# Designing a minibinder for cytochrome b-c1 complex subunit 7

The target is cytochrome b-c1 complex subunit 7 from Bemisia tabaci.

Target sequence: MSVAYGRAFGRAPKFSHSLRKWAWSISGFKEYGLYHDDALHVDPIVEKALTRIPEDVRNARNHRIIRATQLSLMQRILPKEEWTTFEDDQKNRYLWKAIHDVVKEIDEENHWDKKY

Starting binder: MRSEAEEIYEELVEFISEGGGDGYEEAFEIYYLLERAIDLVEFLMRNTERMLKSKGVSEEVRERLRRHLRWLKRRRARIQRIQAIVYEALFS

Computed backbone of the complex, before any changes:
Amino acid sequence: MSVAYGRAFGRAPKFSHSLRKWAWSISGFKEYGLYHDDALHVDPIVEKALTRIPEDVRNARNHRIIRATQLSLMQRILPKEEWTTFEDDQKNRYLWKAIHDVVKEIDEENHWDKKY
Amino acid sequence: MRSEAEEIYEELVEFISEGGGDGYEEAFEIYYLLERAIDLVEFLMRNTERMLKSKGVSEEVRERLRRHLRWLKRRRARIQRIQAIVYEALFS
């Protein structure tokens, strides 16, 4: 949180090299042990994507969400050593490919329909 | 003396300007990260509201849940203000 302040002008280090990391730090994901993809709104595309990921990935997602809900209701956060990092989140965009594939399939169906 | 919002806006505009096309792409990614953070807060708010409506919850627990809901609303508002600043920087 406090790293958002600059030093030379009363601010955090220049945003150009850590702006996404700063935004990550104020988002609240890390204290609850969540990834960005855990918080995606479940619309029809995401719903289809969730059926296409491996069962163990989906189960791990569910466990993370349940734990985060419990922590929030108890007004607690994880021990600092268990916090998710920006780097961990970048490596764990587990829904990206499935979402991309679902969108691509919809686009191909629309192209085919328009052609004929 | 500039407000926090004005400082954030100026930093983001400078960042976008220095980054060229990559600067705009980074700002869009930040916009969507903040959207996900809002989704998270709203999910937690819905669960808290559901608990407040349940029977069998003591008044002491209800008061804790009300305080938590107020805290979540303030957090959502802060994230929404920051996201609005990012939006303005993208389209200024």

Every structure and outcome here comes from computational prediction, not from laboratory measurement.

## Variant 1

Problem: Binder I30 rests on target L19, R20 and A23, while D39, also in helix 2, grazes A39 and H41. What follows from I to V at position 30 and D to N at position 39?

Solution: The variant is expected to be a much stronger binder and becomes the template. V30 keeps the same partners, and N39 also brushes target L40. A closer fit or the lost negative charge could help, but the contacts barely differ.

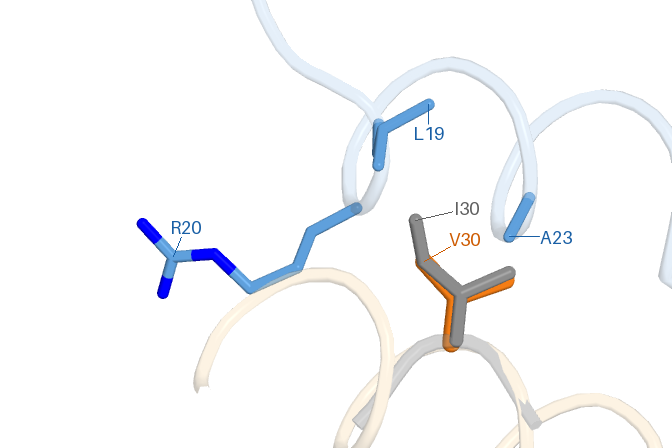
I to V at position 30 beside target L19, R20 and A23, with the old side chain gray, the new one orange and target residues blue. Dashes in these pictures mark polar contacts in a single prediction; the description keeps to bonds found in a majority of the models.

## Variant 2

Problem: In helix 1, binder L12 touches target F15 and L19. How does L to F at position 12 fare?

Solution: This change is predicted to be advantageous and joins the template. F12 keeps target L19 and trades F15 for W22, whose broad ring probably suits an aromatic partner. Elsewhere, binder N39 gains a hydrogen bond to the target's A39 backbone.

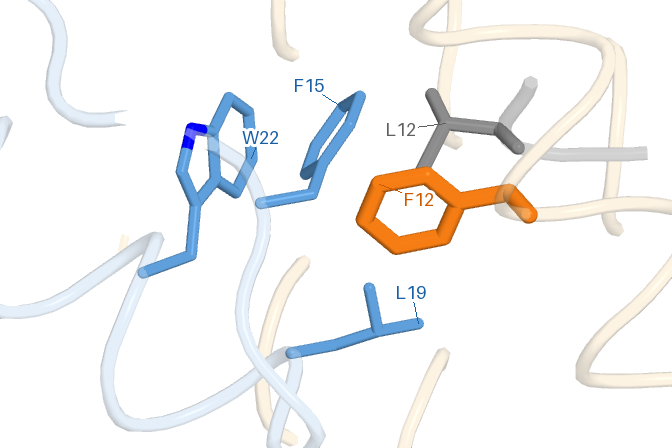
L to F at position 12, with target F15, L19 and W22.

## Variant 3

Problem: In helix 3, binder H68 hydrogen-bonds to target S72 and Q75 and touches Y5, while W71 lies against Y5, G6 and F9. What about H to S at position 68 and W to N at position 71?

Solution: The pair is predicted to be severely damaging, so the template stays. No reliable complex emerges, perhaps because the smaller side chains cannot reach as far as either ring.

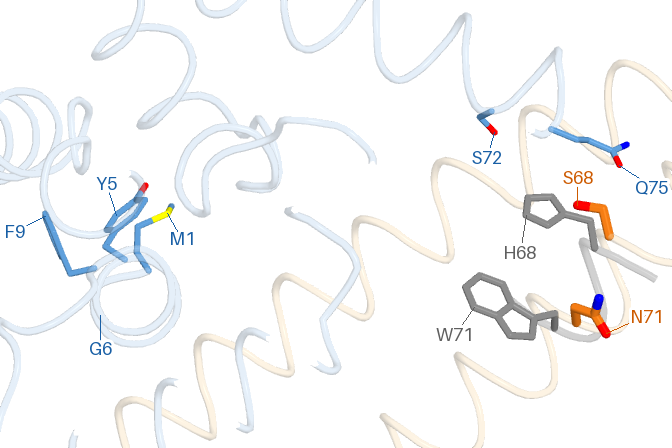
The changes at 68 and 71, with target M1, Y5, G6, F9, S72 and Q75.

## Variant 4

Problem: Binder M51 in helix 2 grazes target L73, and R64 in helix 3 hydrogen-bonds to that residue's backbone. What do M to G at position 51 and R to F at position 64 do?

Solution: A much weaker binder is expected, with an uncertain placement, and both changes are dropped. Phenylalanine cannot donate arginine's hydrogen bond, and glycine may loosen the helix.

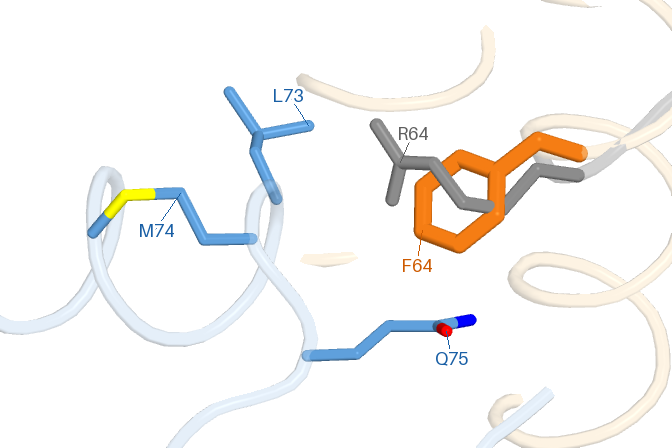
R to F at position 64, overlaid on the earlier pose, with target L73, M74 and Q75.

## Variant 5

Problem: In helix 2, binder E26 hydrogen-bonds to the backbone of target L19 and R20 and forms a salt bridge with R20. Binder F43 touches target I65. What happens with E to D at position 26 and F to L at position 43?

Solution: These conservative changes are predicted to be very damaging and are discarded. The model finds no convincing arrangement. Aspartate may be too short for those bonds, or leucine may cover I65 poorly.

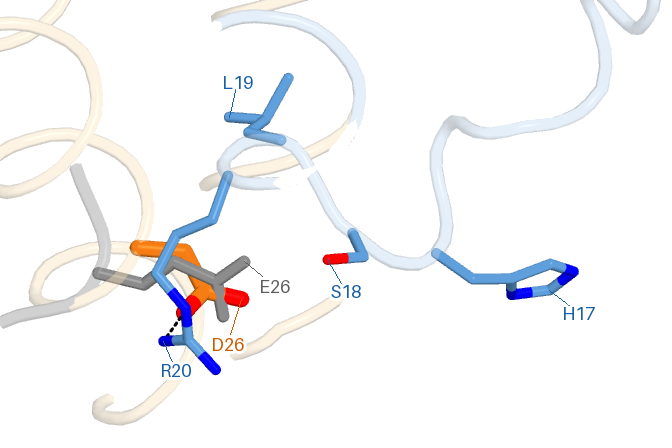
E to D at position 26, with target H17, S18, L19 and R20.

## Variant 6

Problem: In helix 3, binder W71 contacts target Y5, G6 and F9, and R75 hydrogen-bonds to the F9 and I26 backbones. How do W to K at position 71 and R to H at position 75 fare?

Solution: The variant is expected to be a weaker binder, leaving the template unchanged. K71 finds no lasting partner, and H75 keeps only the I26 bond. Losing hold around target F9 may explain the decline.

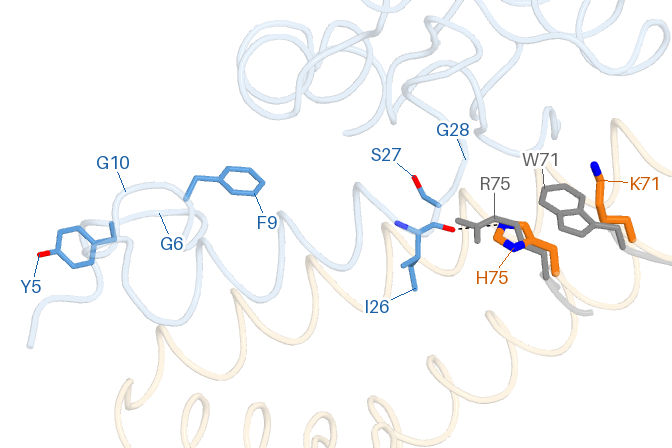
The changes at 71 and 75, with target Y5, G6, F9, G10, I26, S27 and G28.

## Variant 7

Problem: Along helix 2, binder L33 touches target A23, W24 and F29; R36 touches H36, A39 and L40; and L44 touches Y32 and S72. What comes of L to M at position 33, R to Y at position 36 and L to K at position 44?

Solution: The set is predicted to be highly damaging and is abandoned. No dependable pose forms. Burying lysine's charge or crowding in tyrosine's ring could be responsible.

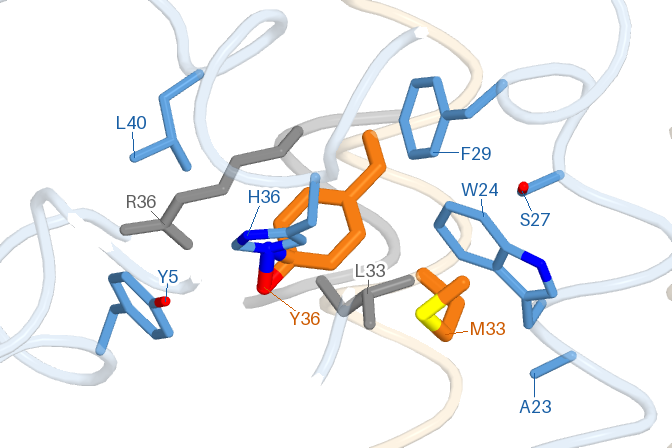
The changes at 33 and 36, with target Y5, A23, W24, S27, F29, H36 and L40.

## Variant 8

Problem: Binder E11 in helix 1 rests on target F15, and L65 in helix 3 grazes L73. What about E to L at position 11 and L to M at position 65?

Solution: A weaker binder is expected, so the template stands. L11 moves to target L19, and M65 brushes L73 and Q75. Binder E26 and R64 each lose a hydrogen bond to the target backbone, which may outweigh the new hydrophobic contact.

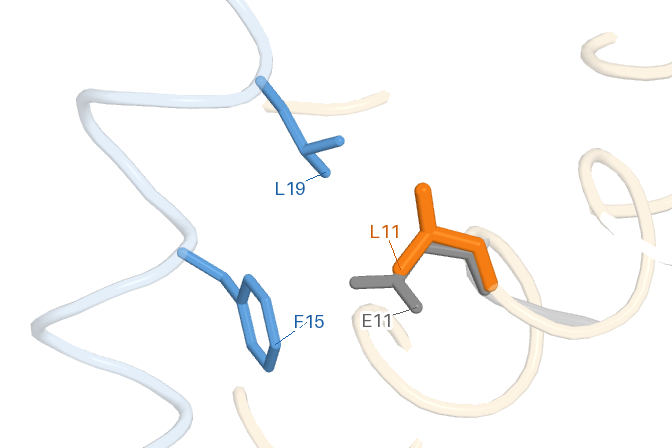
E to L at position 11, with the old binder overlaid on the new pose beside target F15 and L19.

## Variant 9

Problem: Binder F15 in helix 1 touches target L19; R36 touches H36, A39 and L40; and R75 bonds to the F9 and I26 backbones. What follows from F to E at position 15, R to A at position 36 and R to E at position 75?

Solution: The combination is predicted to be advantageous and becomes the template. E15 keeps target L19, A36 meets F29, H36 and A39, and E75 has no stable partner. Binder L33 and A37 gain contacts, suggesting that alanine lets helix 2 settle closer, though no single change can be credited.

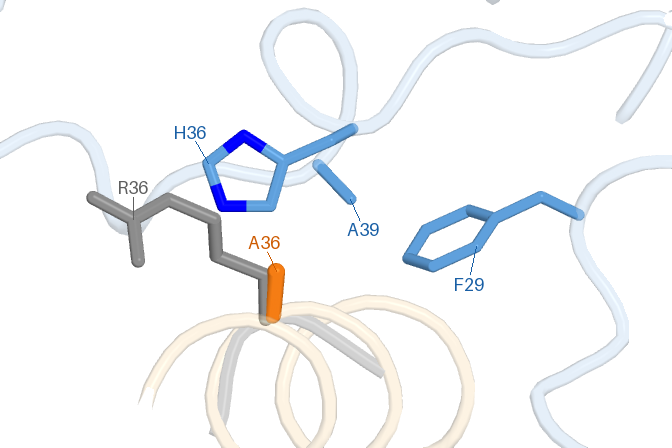
R to A at position 36, with the old binder overlaid on the new pose beside target F29, H36 and A39.

## Variant 10

Problem: Neither binder G19 in helix 1 nor E75 in helix 3 consistently touches the target. What do G to H at position 19 and E to H at position 75 do?

Solution: They are predicted to be tolerated, with no clear gain, and the template stays. H19 reaches target F15, and H75 brushes I26 and S27. Binder R78 and I82 lose target I26, possibly cancelling any benefit.

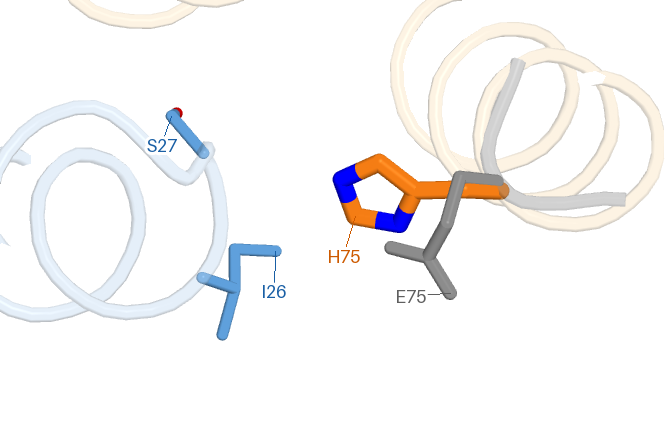
E to H at position 75, with target I26 and S27.

## Variant 11

Problem: Binder I8 in helix 1 lies against target W22. How does I to F at position 8 fare?

Solution: This change is predicted to be damaging and is not kept. F8 touches target L19 and W22, but binder F12 loses W22 and E26 loses its R20 salt bridge. The two phenylalanines probably compete for space.

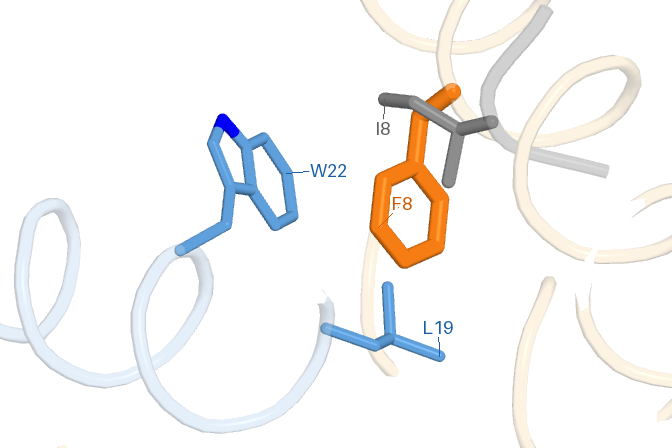
I to F at position 8, with target L19 and W22.

## Variant 12

Problem: Binder D22 in helix 2 forms a salt bridge with target K14. In helix 3, L65 grazes target L73 and R78 bonds to the I26 backbone. What about D to F at position 22, L to I at position 65 and R to A at position 78?

Solution: The variant is expected to be a far weaker binder and is set aside. Its docking is unresolved, plausibly because both polar links are removed.

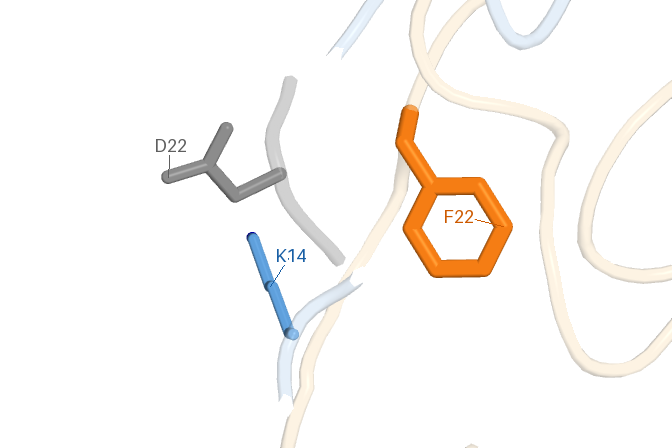
D to F at position 22, overlaid on the earlier pose, with target K14.

## Variant 13

Problem: Binder A36 sits against target F29, H36 and A39, while V61 in helix 3 has no regular partner. What happens with A to R at position 36 and V to E at position 61?

Solution: A much weaker binder is expected, and the template holds. R36 trades target F29 for L40, and binder L33 loses target H36. Arginine may prop the helix away, although E61, still without contacts, could affect the binder's fold.

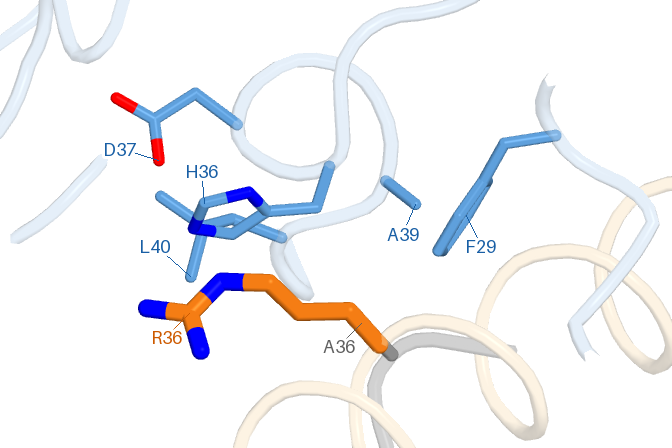
A to R at position 36, with target F29, H36, D37, A39 and L40.

## Variant 14

Problem: Binder G19 lacks a steady partner, and N47 in helix 2 touches target T69. What comes of G to H at position 19 and N to A at position 47?

Solution: The pair is predicted to be advantageous and enters the template. H19 makes no persistent contact, and A47 only skims target T69 and L73. The contacts don't explain the gain; both replacements may favor helix formation.

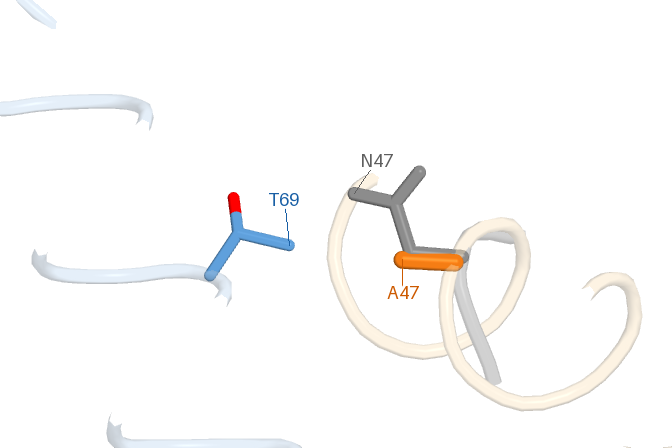
N to A at position 47, with target T69.

## Variant 15

Problem: In helix 1, binder E11 grazes target L19 and E15 rests on it. T48 in helix 2 grazes target L73. What follows from E to D at position 11, E to Y at position 15 and T to M at position 48?

Solution: These changes are predicted to be strongly damaging and are dropped. D11 loses contact, Y15 keeps target L19, and M48 meets S72 and L73. The bulkier residues may shift the binder, since its E25 salt bridge to R11, N39 bond to A39 and L44 contact with Y32 disappear.

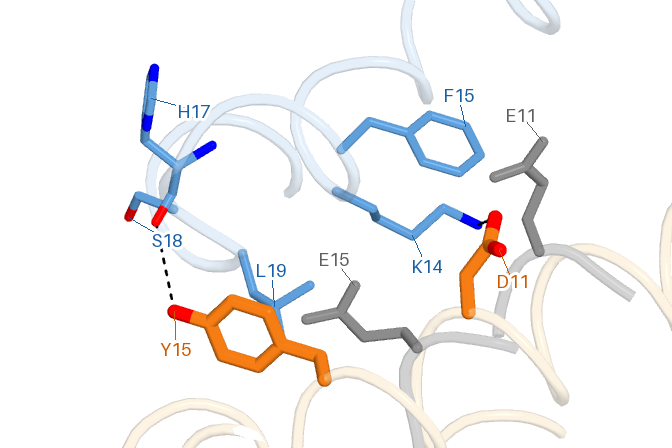
The changes at 11 and 15, with target K14, F15, H17, S18 and L19.

## Variant 16

Problem: Binder L33, midway along helix 2, touches target A23, W24, F29 and H36. How does L to I at position 33 fare?

Solution: The change is predicted to be tolerated, but without improvement the template keeps leucine. I33 touches only target R20 and A23. New contacts from binder Y32 and A36 may compensate.

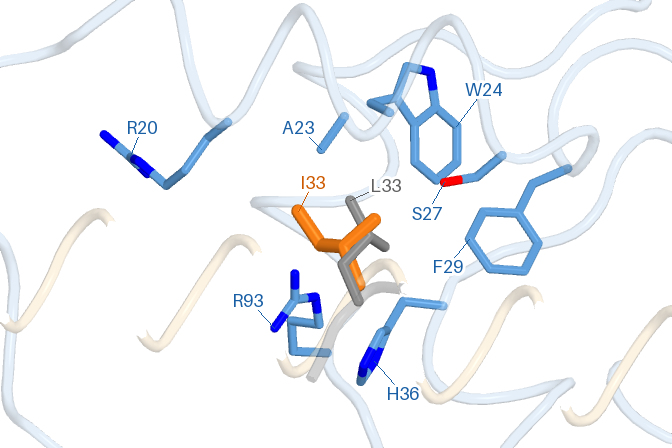
L to I at position 33, with target R20, A23, W24, S27, F29, H36 and R93.

## Variant 17

Problem: In helix 2, binder E26 hydrogen-bonds to target H17, L19 and R20; A36 touches H36 and A39; and T48 grazes L73. What do E to D at position 26, A to L at position 36 and T to F at position 48 do?

Solution: The result is expected to be a far weaker binder and is not adopted. No trustworthy pose appears. Shortening residue 26 and enlarging 36 or 48 all echo earlier losses, but none is tested alone.

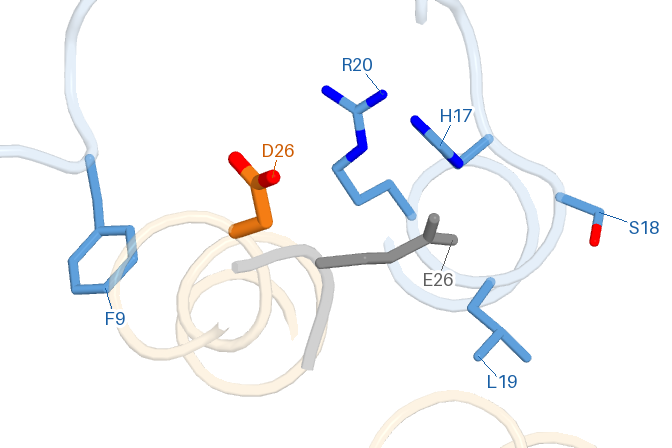
E to D at position 26, overlaid on the earlier pose, with target F9, H17, S18, L19 and R20.

## Variant 18

Problem: Binder I8 touches target W22; E29 in helix 2 touches F9 and R20 and forms a salt bridge with R93; and L65 grazes L73. What about I to L at position 8, E to L at position 29 and L to Q at position 65?

Solution: The set is predicted to be tolerated, leaving the template as it is. L8 keeps target W22, L29 meets P13, R20 and W96, and Q65 bonds to the L73 backbone. These contacts may offset the lost salt bridge.

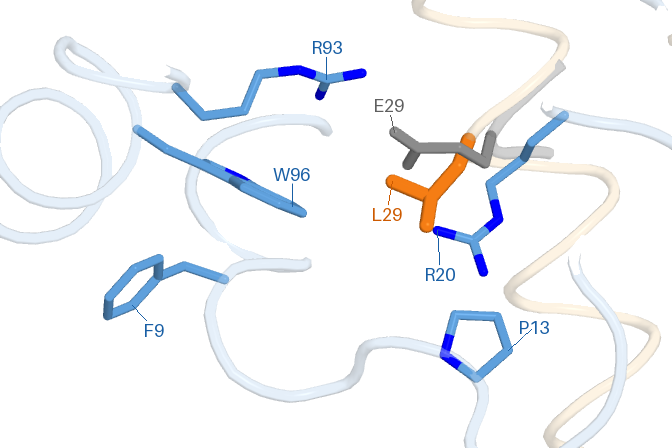
E to L at position 29, with target F9, P13, R20, R93 and W96.

## What this target wants

The best design is variant 14, which includes the changes from variants 1, 2 and 9 and is expected to be a much stronger binder than the start.

Final binder: MRSEAEEIYEEFVEEISEHGGDGYEEAFEVYYLLEAAINLVEFLMRATERMLKSKGVSEEVRERLRRHLRWLKRERARIQRIQAIVYEALFS

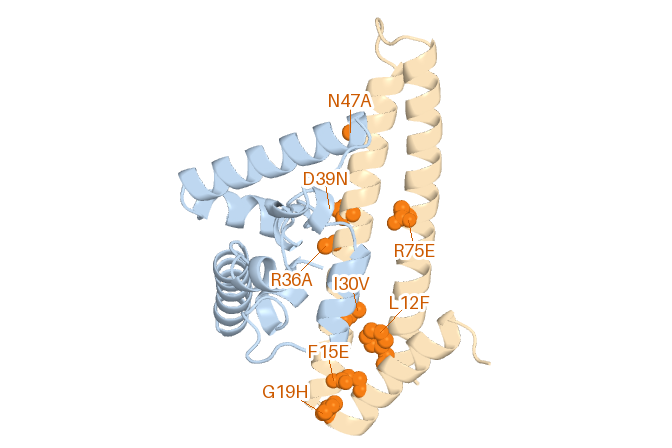
The final complex, with the target pale blue, the binder pale orange and side chains that differ from the start as orange spheres.

The predictions favor a hydrophobic stripe along binder helix 2. V30 and L33 cover the target around A23, A37 and L40 meet F29, F43 meets I65, and L44 meets Y32 and S72. In helix 1, the models prefer aromatic F12 against target L19 and W22, with an aliphatic residue at position 8.

Around this stripe, the favored design keeps long polar side chains: binder E26 for target H17, L19 and R20, R64 and H68 for the stretch from S72 to Q75, and R78 for the I26 backbone. It also carries small alanines at 36 and 47.

The predictions argue against a second phenylalanine at position 8. More tentatively, because these changes come in groups, they disfavor bulk at 36 or 48, a charge at 44, a shorter acid at 26, and removing the hydrogen-bonding side chains at 64, 68 or 78.